# A nanobody against Caldisphaera Gar1

The target is Gar1 from Caldisphaera, a protein of the H/ACA RNA-protein complex. Its site takes in the strand from lysine to leucine near the start of the chain, a second strand, neighbouring loops and part of a helix, mixing hydrophobic and charged side chains.

Target sequence: MYNKKGEVLLPVPSNKKLELLGKPRNIIFNYILVNIENKGLKLKINSNVYDSKFNLIGKISDIIGNVNKPYAVVKLSKDKINMNDVFFVEVKRYWNRYHKR

Starting nanobody: QVQLQESGGGLVQAGGSLRLSCAASGNIDVRDEMGWYRQAPGKEREFVAAIISGGSTHYADSVKGRFTISRDNAKNTVYLQMNSLKPEDTAVYYCASISDMYWGQGTQVTVSS

All structures and binding changes here come from a computer model's assessment of each variant, not from measurement. Residues are numbered sequentially along each chain, rather than by an antibody scheme. Each round makes one substitution in the current lead, the best design so far.

## CDR3 and CDR2

Does tyrosine in place of Ser97, a CDR3 residue that just grazes the target's Phe54, damage the interface?

Prediction: Yes, binding likely suffers. The tyrosine hydrogen-bonds to the target's Arg93, but the nanobody moves, and its Ser99 side chain loses a hydrogen bond to the backbone of target Leu18. The ring may be too bulky for the base of this loop.

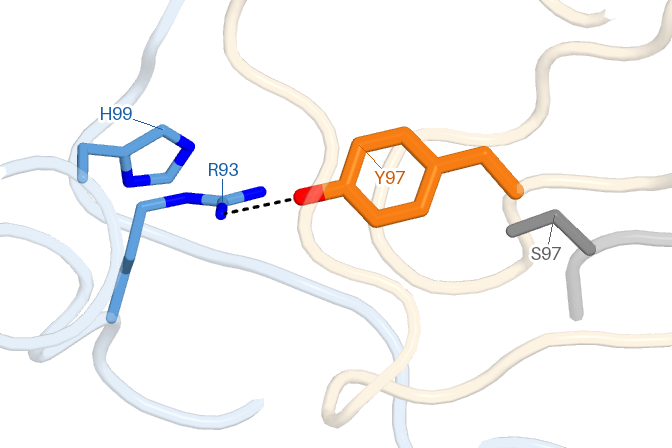
Tyrosine in place of Ser97 near target Arg93 and His99, with the old side chain gray, the new one orange and target residues blue. The close-ups each come from a single predicted structure, whose polar contacts are dashed; only those that persist from model to model count as bonds in the text.

What happens to binding with valine in place of Ile98, which rests against the target's Phe54 and Phe88?

Prediction: It likely goes down. Valine still reaches both rings, but with one carbon fewer it probably fills the space between them less well.

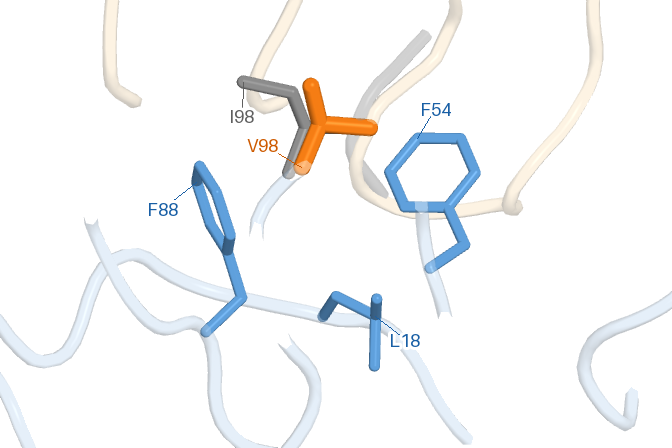
Valine in place of Ile98, with target Leu18, Phe54 and Phe88.

Is serine in place of Gly54, a CDR2 residue with no lasting hold on the target, a help, a hindrance or neither?

Prediction: A help, and this variant becomes the current lead. Serine makes no lasting contact either, so any effect seems indirect. The binder's Phe47 now meets target Ser52, and its Glu33 no longer has its charge close to that of target Glu19.

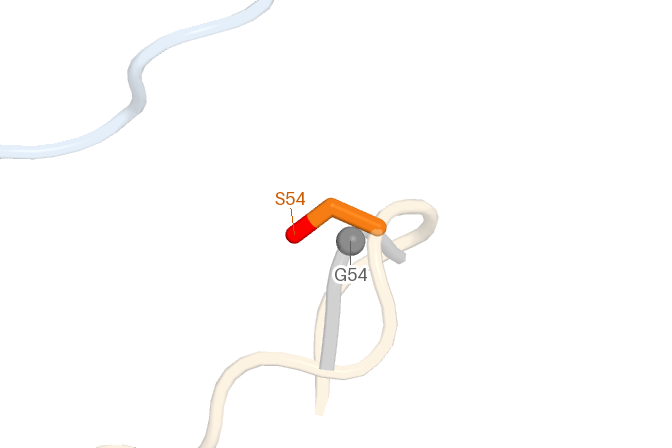
Serine in place of Gly54, with no target residue near enough to draw.

## CDR3 from Ser99 to Met101

The binder's Asp100 lies against target Leu10 and forms a salt bridge with target Arg93. With tyrosine in its place, would the nanobody hold on more firmly?

Prediction: No, far less firmly. Tyrosine offers Arg93 only a hydrogen bond, the binder changes position, and its Ser99 side chain lets go of the target's Leu18 backbone. A compact acid probably suits this basic patch much better than a large neutral ring.

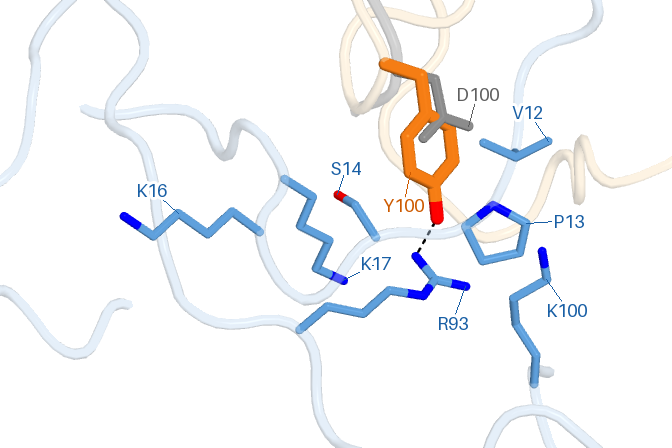
Tyrosine in place of Asp100, with target residues including Lys16, Lys17, Arg93 and Lys100.

Does glutamine in place of Met101, which nestles among the target's Val12, Leu18, Tyr50 and Phe54, make the binder stickier?

Prediction: No, less sticky. Glutamine keeps Leu18 and Phe54 but loses Val12 and Tyr50. In this lead, where methionine reaches across the whole hydrophobic patch, a polar amide is probably a poorer fit.

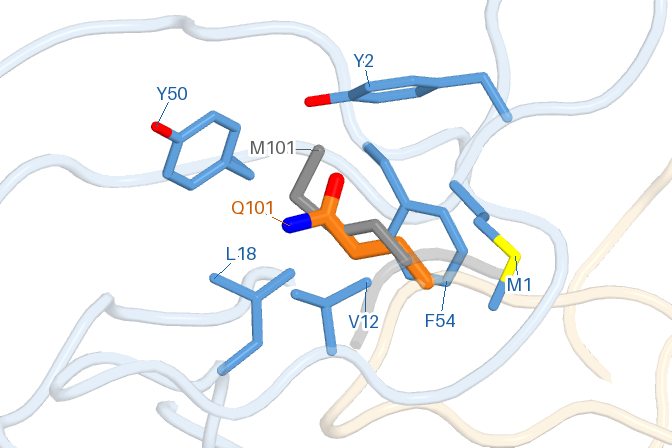
Glutamine in place of Met101, with target residues including Val12, Leu18, Tyr50 and Phe54.

Is tryptophan in place of Met101, on that same patch, an improvement?

Prediction: No, a large regression. Tryptophan gives up target Val12 and adds Tyr2, Lys17 and Glu90, while the nanobody is displaced and its Asp100 leaves target Leu10. The rigid ring system probably cannot fit without disturbing the loop, however much surface it touches.

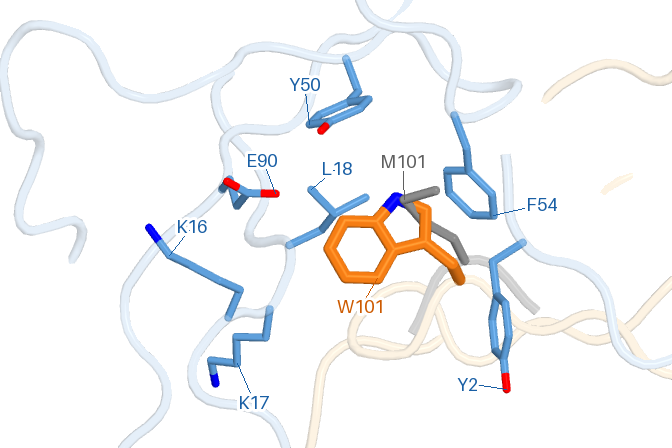
Tryptophan in place of Met101, with target residues including Tyr2, Lys17, Leu18, Tyr50, Phe54 and Glu90.

The binder's Ser99 hydrogen-bonds to the backbone of target Leu18 through both its own backbone and its side chain. Does tyrosine in its place harm the interface?

Prediction: Yes, binding likely suffers. The bond between backbones survives and the ring leans on target Lys17, but the side-chain bond goes. As the binder resettles, its Asp32 trades target Lys17 and Arg93 for Lys100, suggesting that bulk here disrupts the neighbouring charge pairs.

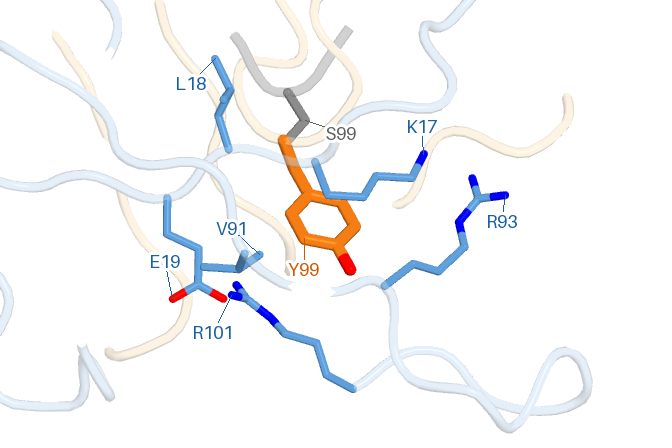
Tyrosine in place of Ser99, with target residues including Lys17, Leu18, Glu19 and Arg93.

## CDR1 and CDR2

How does binding respond to serine in place of Asp32, the CDR1 residue that forms salt bridges with the target's Lys17 and Arg93?

Prediction: It likely goes down. Serine finds no regular partner, and the nanobody sits differently, with CDR3 losing contacts to target Leu10 and Leu18. Serine may be too short to keep a polar link to the basic patch.

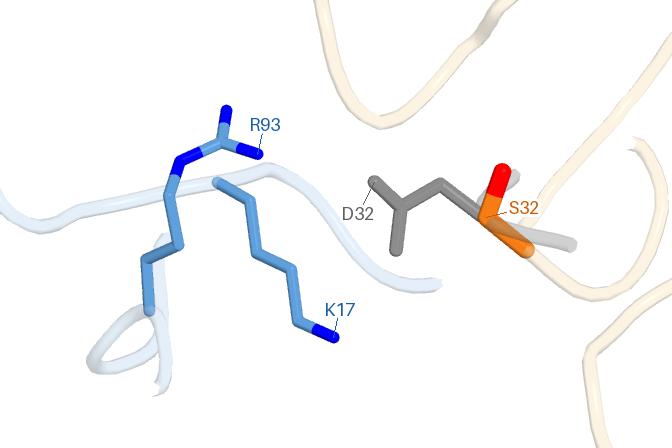
Serine in place of Asp32, with target Lys17 and Arg93.

The binder's Glu33 presses against target Glu19 and hydrogen-bonds to the backbone of target Leu20. What is the verdict on alanine in its place?

Prediction: A help, and the substitution is carried forward. Alanine only brushes target Leu18 and Glu19, while the binder's Ser53 gains hydrogen bonds to target Lys17 and Glu19. Removing an acid from beside another acid probably outweighs the lost bond and lets CDR2 approach.

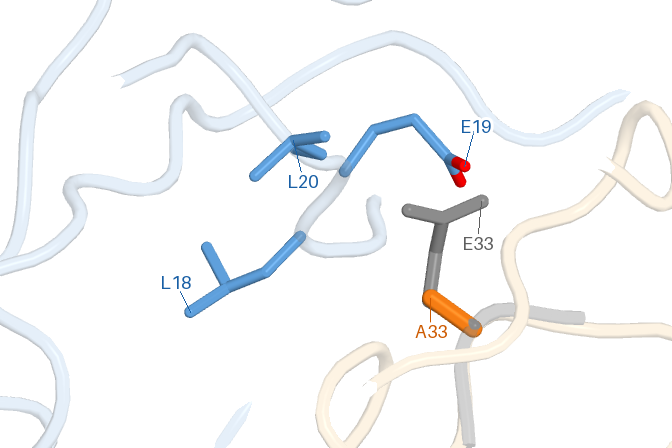
Alanine in place of Glu33, with target Leu18, Glu19 and Leu20.

Would alanine in place of Ile52, which sits against the target's Leu20 and Asn38, give a firmer grip?

Prediction: Yes, firmer, making this the current lead. Alanine keeps only Leu20, but the nanobody settles into a new position, with its Ala33 against target Glu19, its Phe47 against target Ser52 and its Arg45 backbone bonded to target Lys53. Some hydrogen bonds are lost, yet the smaller side chain seems to allow a better overall fit.

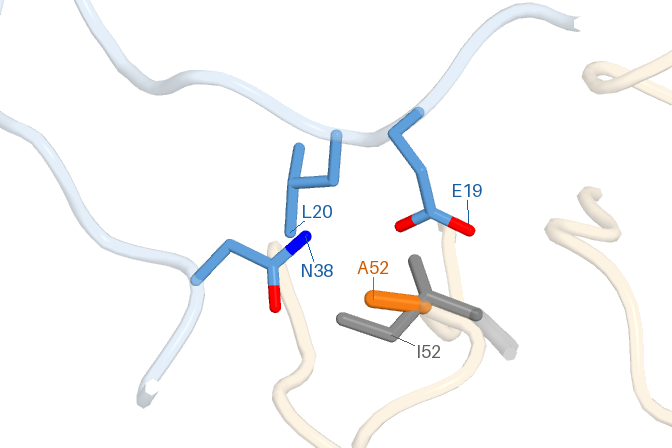
Alanine in place of Ile52, with target Glu19, Leu20 and Asn38.

The binder's Arg31 holds its positive charge near that of target Arg97. Does serine in its place make the nanobody stickier?

Prediction: No, about equally sticky, so arginine stays. Serine removes the pairing of like charges and picks up no contact of its own. Any repulsion was probably mild, perhaps because flexible arginines can turn apart.

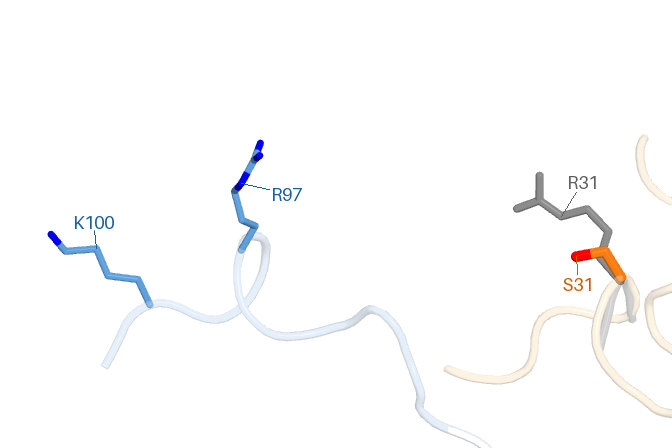
Serine in place of Arg31, with target Arg97 and Lys100.

The binder's His58 touches target Leu20, Glu37 and Val86, and hydrogen-bonds to Glu37. Does valine in its place improve binding?

Prediction: No, it is neither better nor worse, and histidine is kept. Valine loses the hydrogen bond but touches the same residues plus target Lys23, whose side chain gains a bond from the binder's Tyr59 backbone as the nanobody moves. The gains and losses may simply cancel.

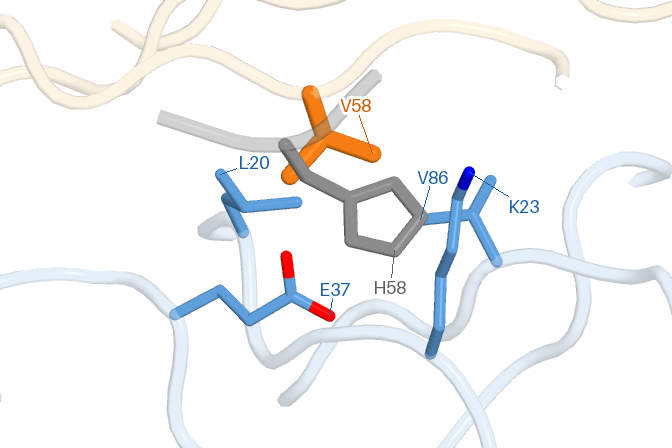
Valine in place of His58, with target Leu20, Lys23, Glu37 and Val86.

## Across the CDR loops

In the current lead, Ser99 is linked to target Leu18 only backbone to backbone. Is glutamate in its place damaging?

Prediction: Yes, binding likely weakens. Glutamate keeps that link, lies along target Lys17 and forms a salt bridge with target Arg93, but the binder shifts and its Asp32 loses Arg93. Like tyrosine, this longer side chain seems to intrude on an existing pairing.

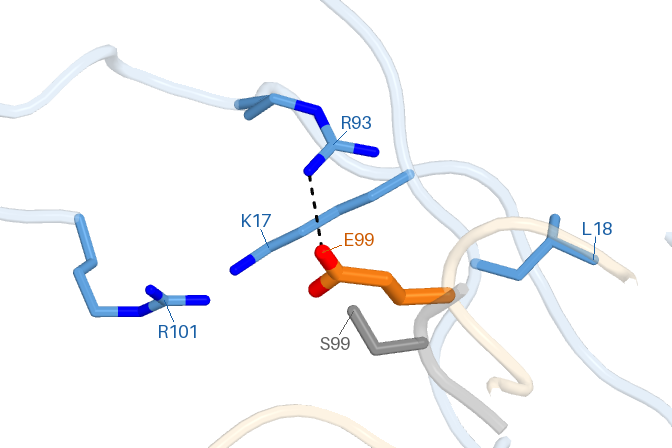
Glutamate in place of Ser99, with target Lys17, Leu18, Arg93 and Arg101.

The binder's Ser54 now hydrogen-bonds to target Asn38. What happens with glycine back in its place?

Prediction: Binding likely stays put, and serine remains. The hydrogen bond disappears at no evident cost. Serine's earlier predicted advantage may have depended on the surrounding residues, which have since changed.

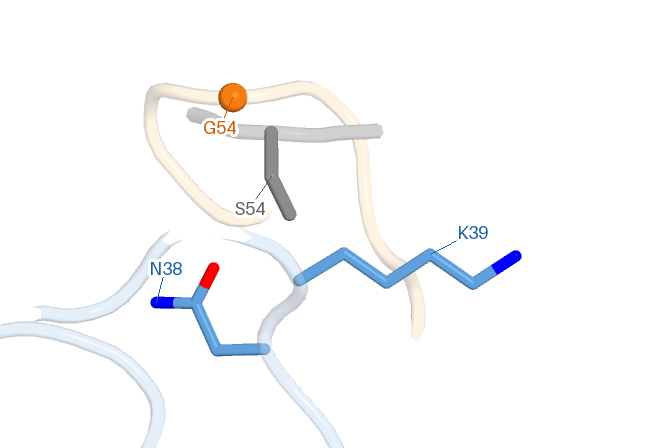
Glycine in place of Ser54, with target Asn38 and Lys39.

Is asparagine in place of Met101, which at this stage touches just Leu18 and Phe54 of the target, a help, a hindrance or neither?

Prediction: Neither, really, so methionine is retained. Asparagine keeps only Phe54, and the repositioned binder brings its Tyr37 against that ring too. With methionine covering less of the patch than in the glutamine round, there may be less to lose.

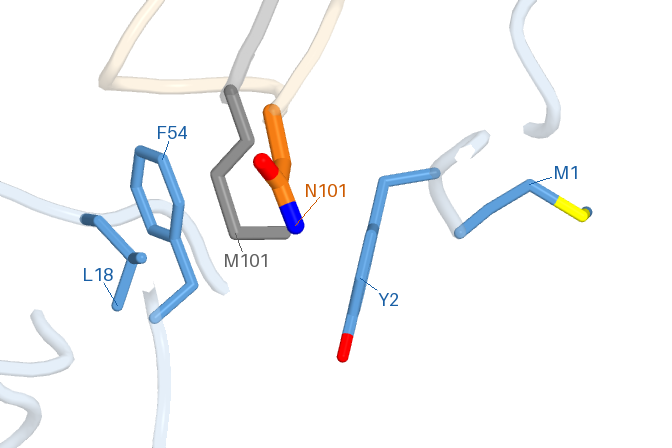
Asparagine in place of Met101, with target Met1, Tyr2, Leu18 and Phe54.

With proline in place of Ser97, which still only skims the target's Phe54, would the nanobody hold on more firmly?

Prediction: No, less firmly. Proline has no lasting contact, and the binder moves so that its Tyr37 leaves target Ser52 for Phe54. Since tyrosine also fares worse here, serine's role is probably to allow a favorable CDR3 shape.

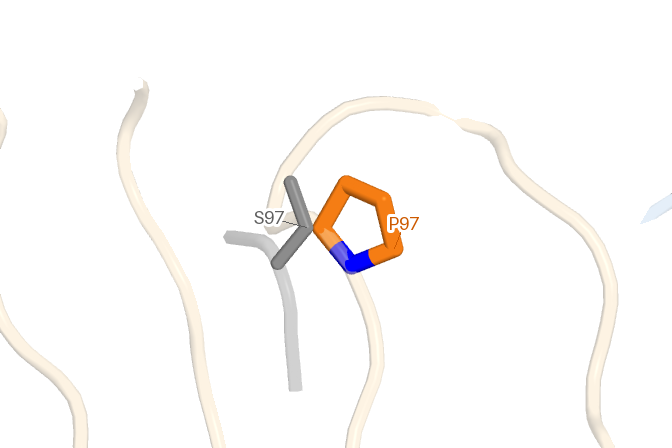
Proline in place of Ser97, with no target residue near enough to draw.

The binder's Asp32 now forms salt bridges with target Lys17, Arg93 and Arg97. Does asparagine in its place make the binder stickier?

Prediction: No, about equally sticky, and aspartate stays. The salt bridges give way to a hydrogen bond with Lys17, and the binder's Ser56 gains one to the backbone of target Glu37. Taken with the serine result, this suggests that reaching the basic patch matters more here than carrying a charge.

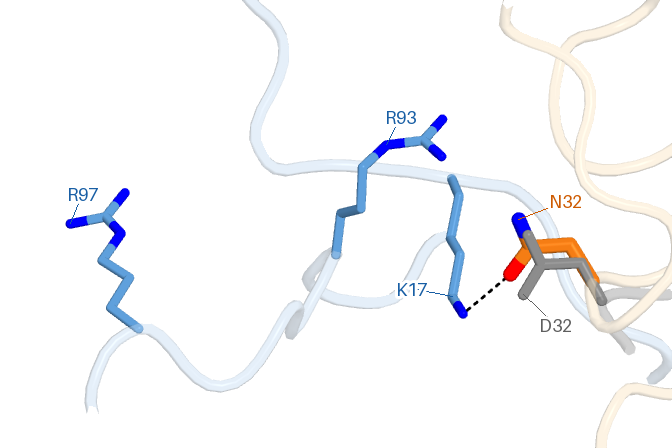
Asparagine in place of Asp32, with target Lys17, Arg93 and Arg97.

## The whole interface

The best design carries alanine in place of Glu33, alanine in place of Ile52 and serine in place of Gly54. It is predicted to bind far better than the starting nanobody, and its interface is modelled with confidence.

Final nanobody: QVQLQESGGGLVQAGGSLRLSCAASGNIDVRDAMGWYRQAPGKEREFVAAIASSGSTHYADSVKGRFTISRDNAKNTVYLQMNSLKPEDTAVYYCASISDMYWGQGTQVTVSS

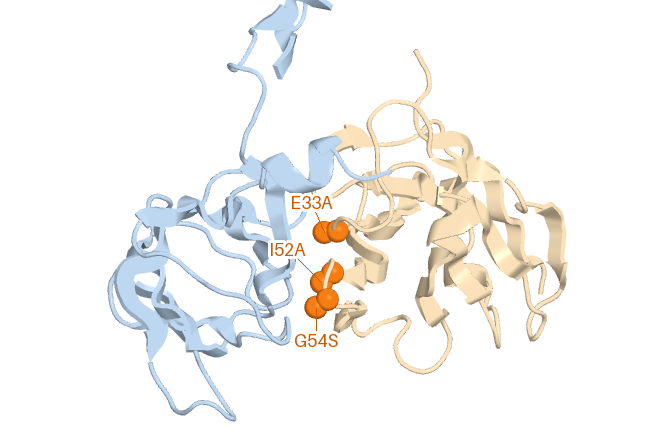
The final complex, with the target pale blue, the binder pale orange and the side chains that differ from the start as orange spheres.

What does this target want from a binder?

The predictions favor hydrophobic cover for the target's Phe54 and Phe88, with isoleucine rather than valine at binder position 98. The binder's Phe47, Tyr37 and Trp103 complete that surface, though none is varied here. Methionine suits position 101, where asparagine is also tolerated in the final design.

Facing the target's basic Lys17 and Arg93, the predictions favor aspartate at binder position 100 and aspartate or asparagine at 32. Along the target strand from Leu18 to Leu20, they favor small residues: alanine at binder positions 33 and 52, and serine at 99, whose backbone pairs with the strand. Serine is also preferred at 97, while 31, 54 and 58 accept the alternatives tried in the final design.

The predictions argue against an acid beside target Glu19, large aromatic rings at binder positions 97 and 99 to 101, proline at 97, and new charge pairs that merely displace existing ones.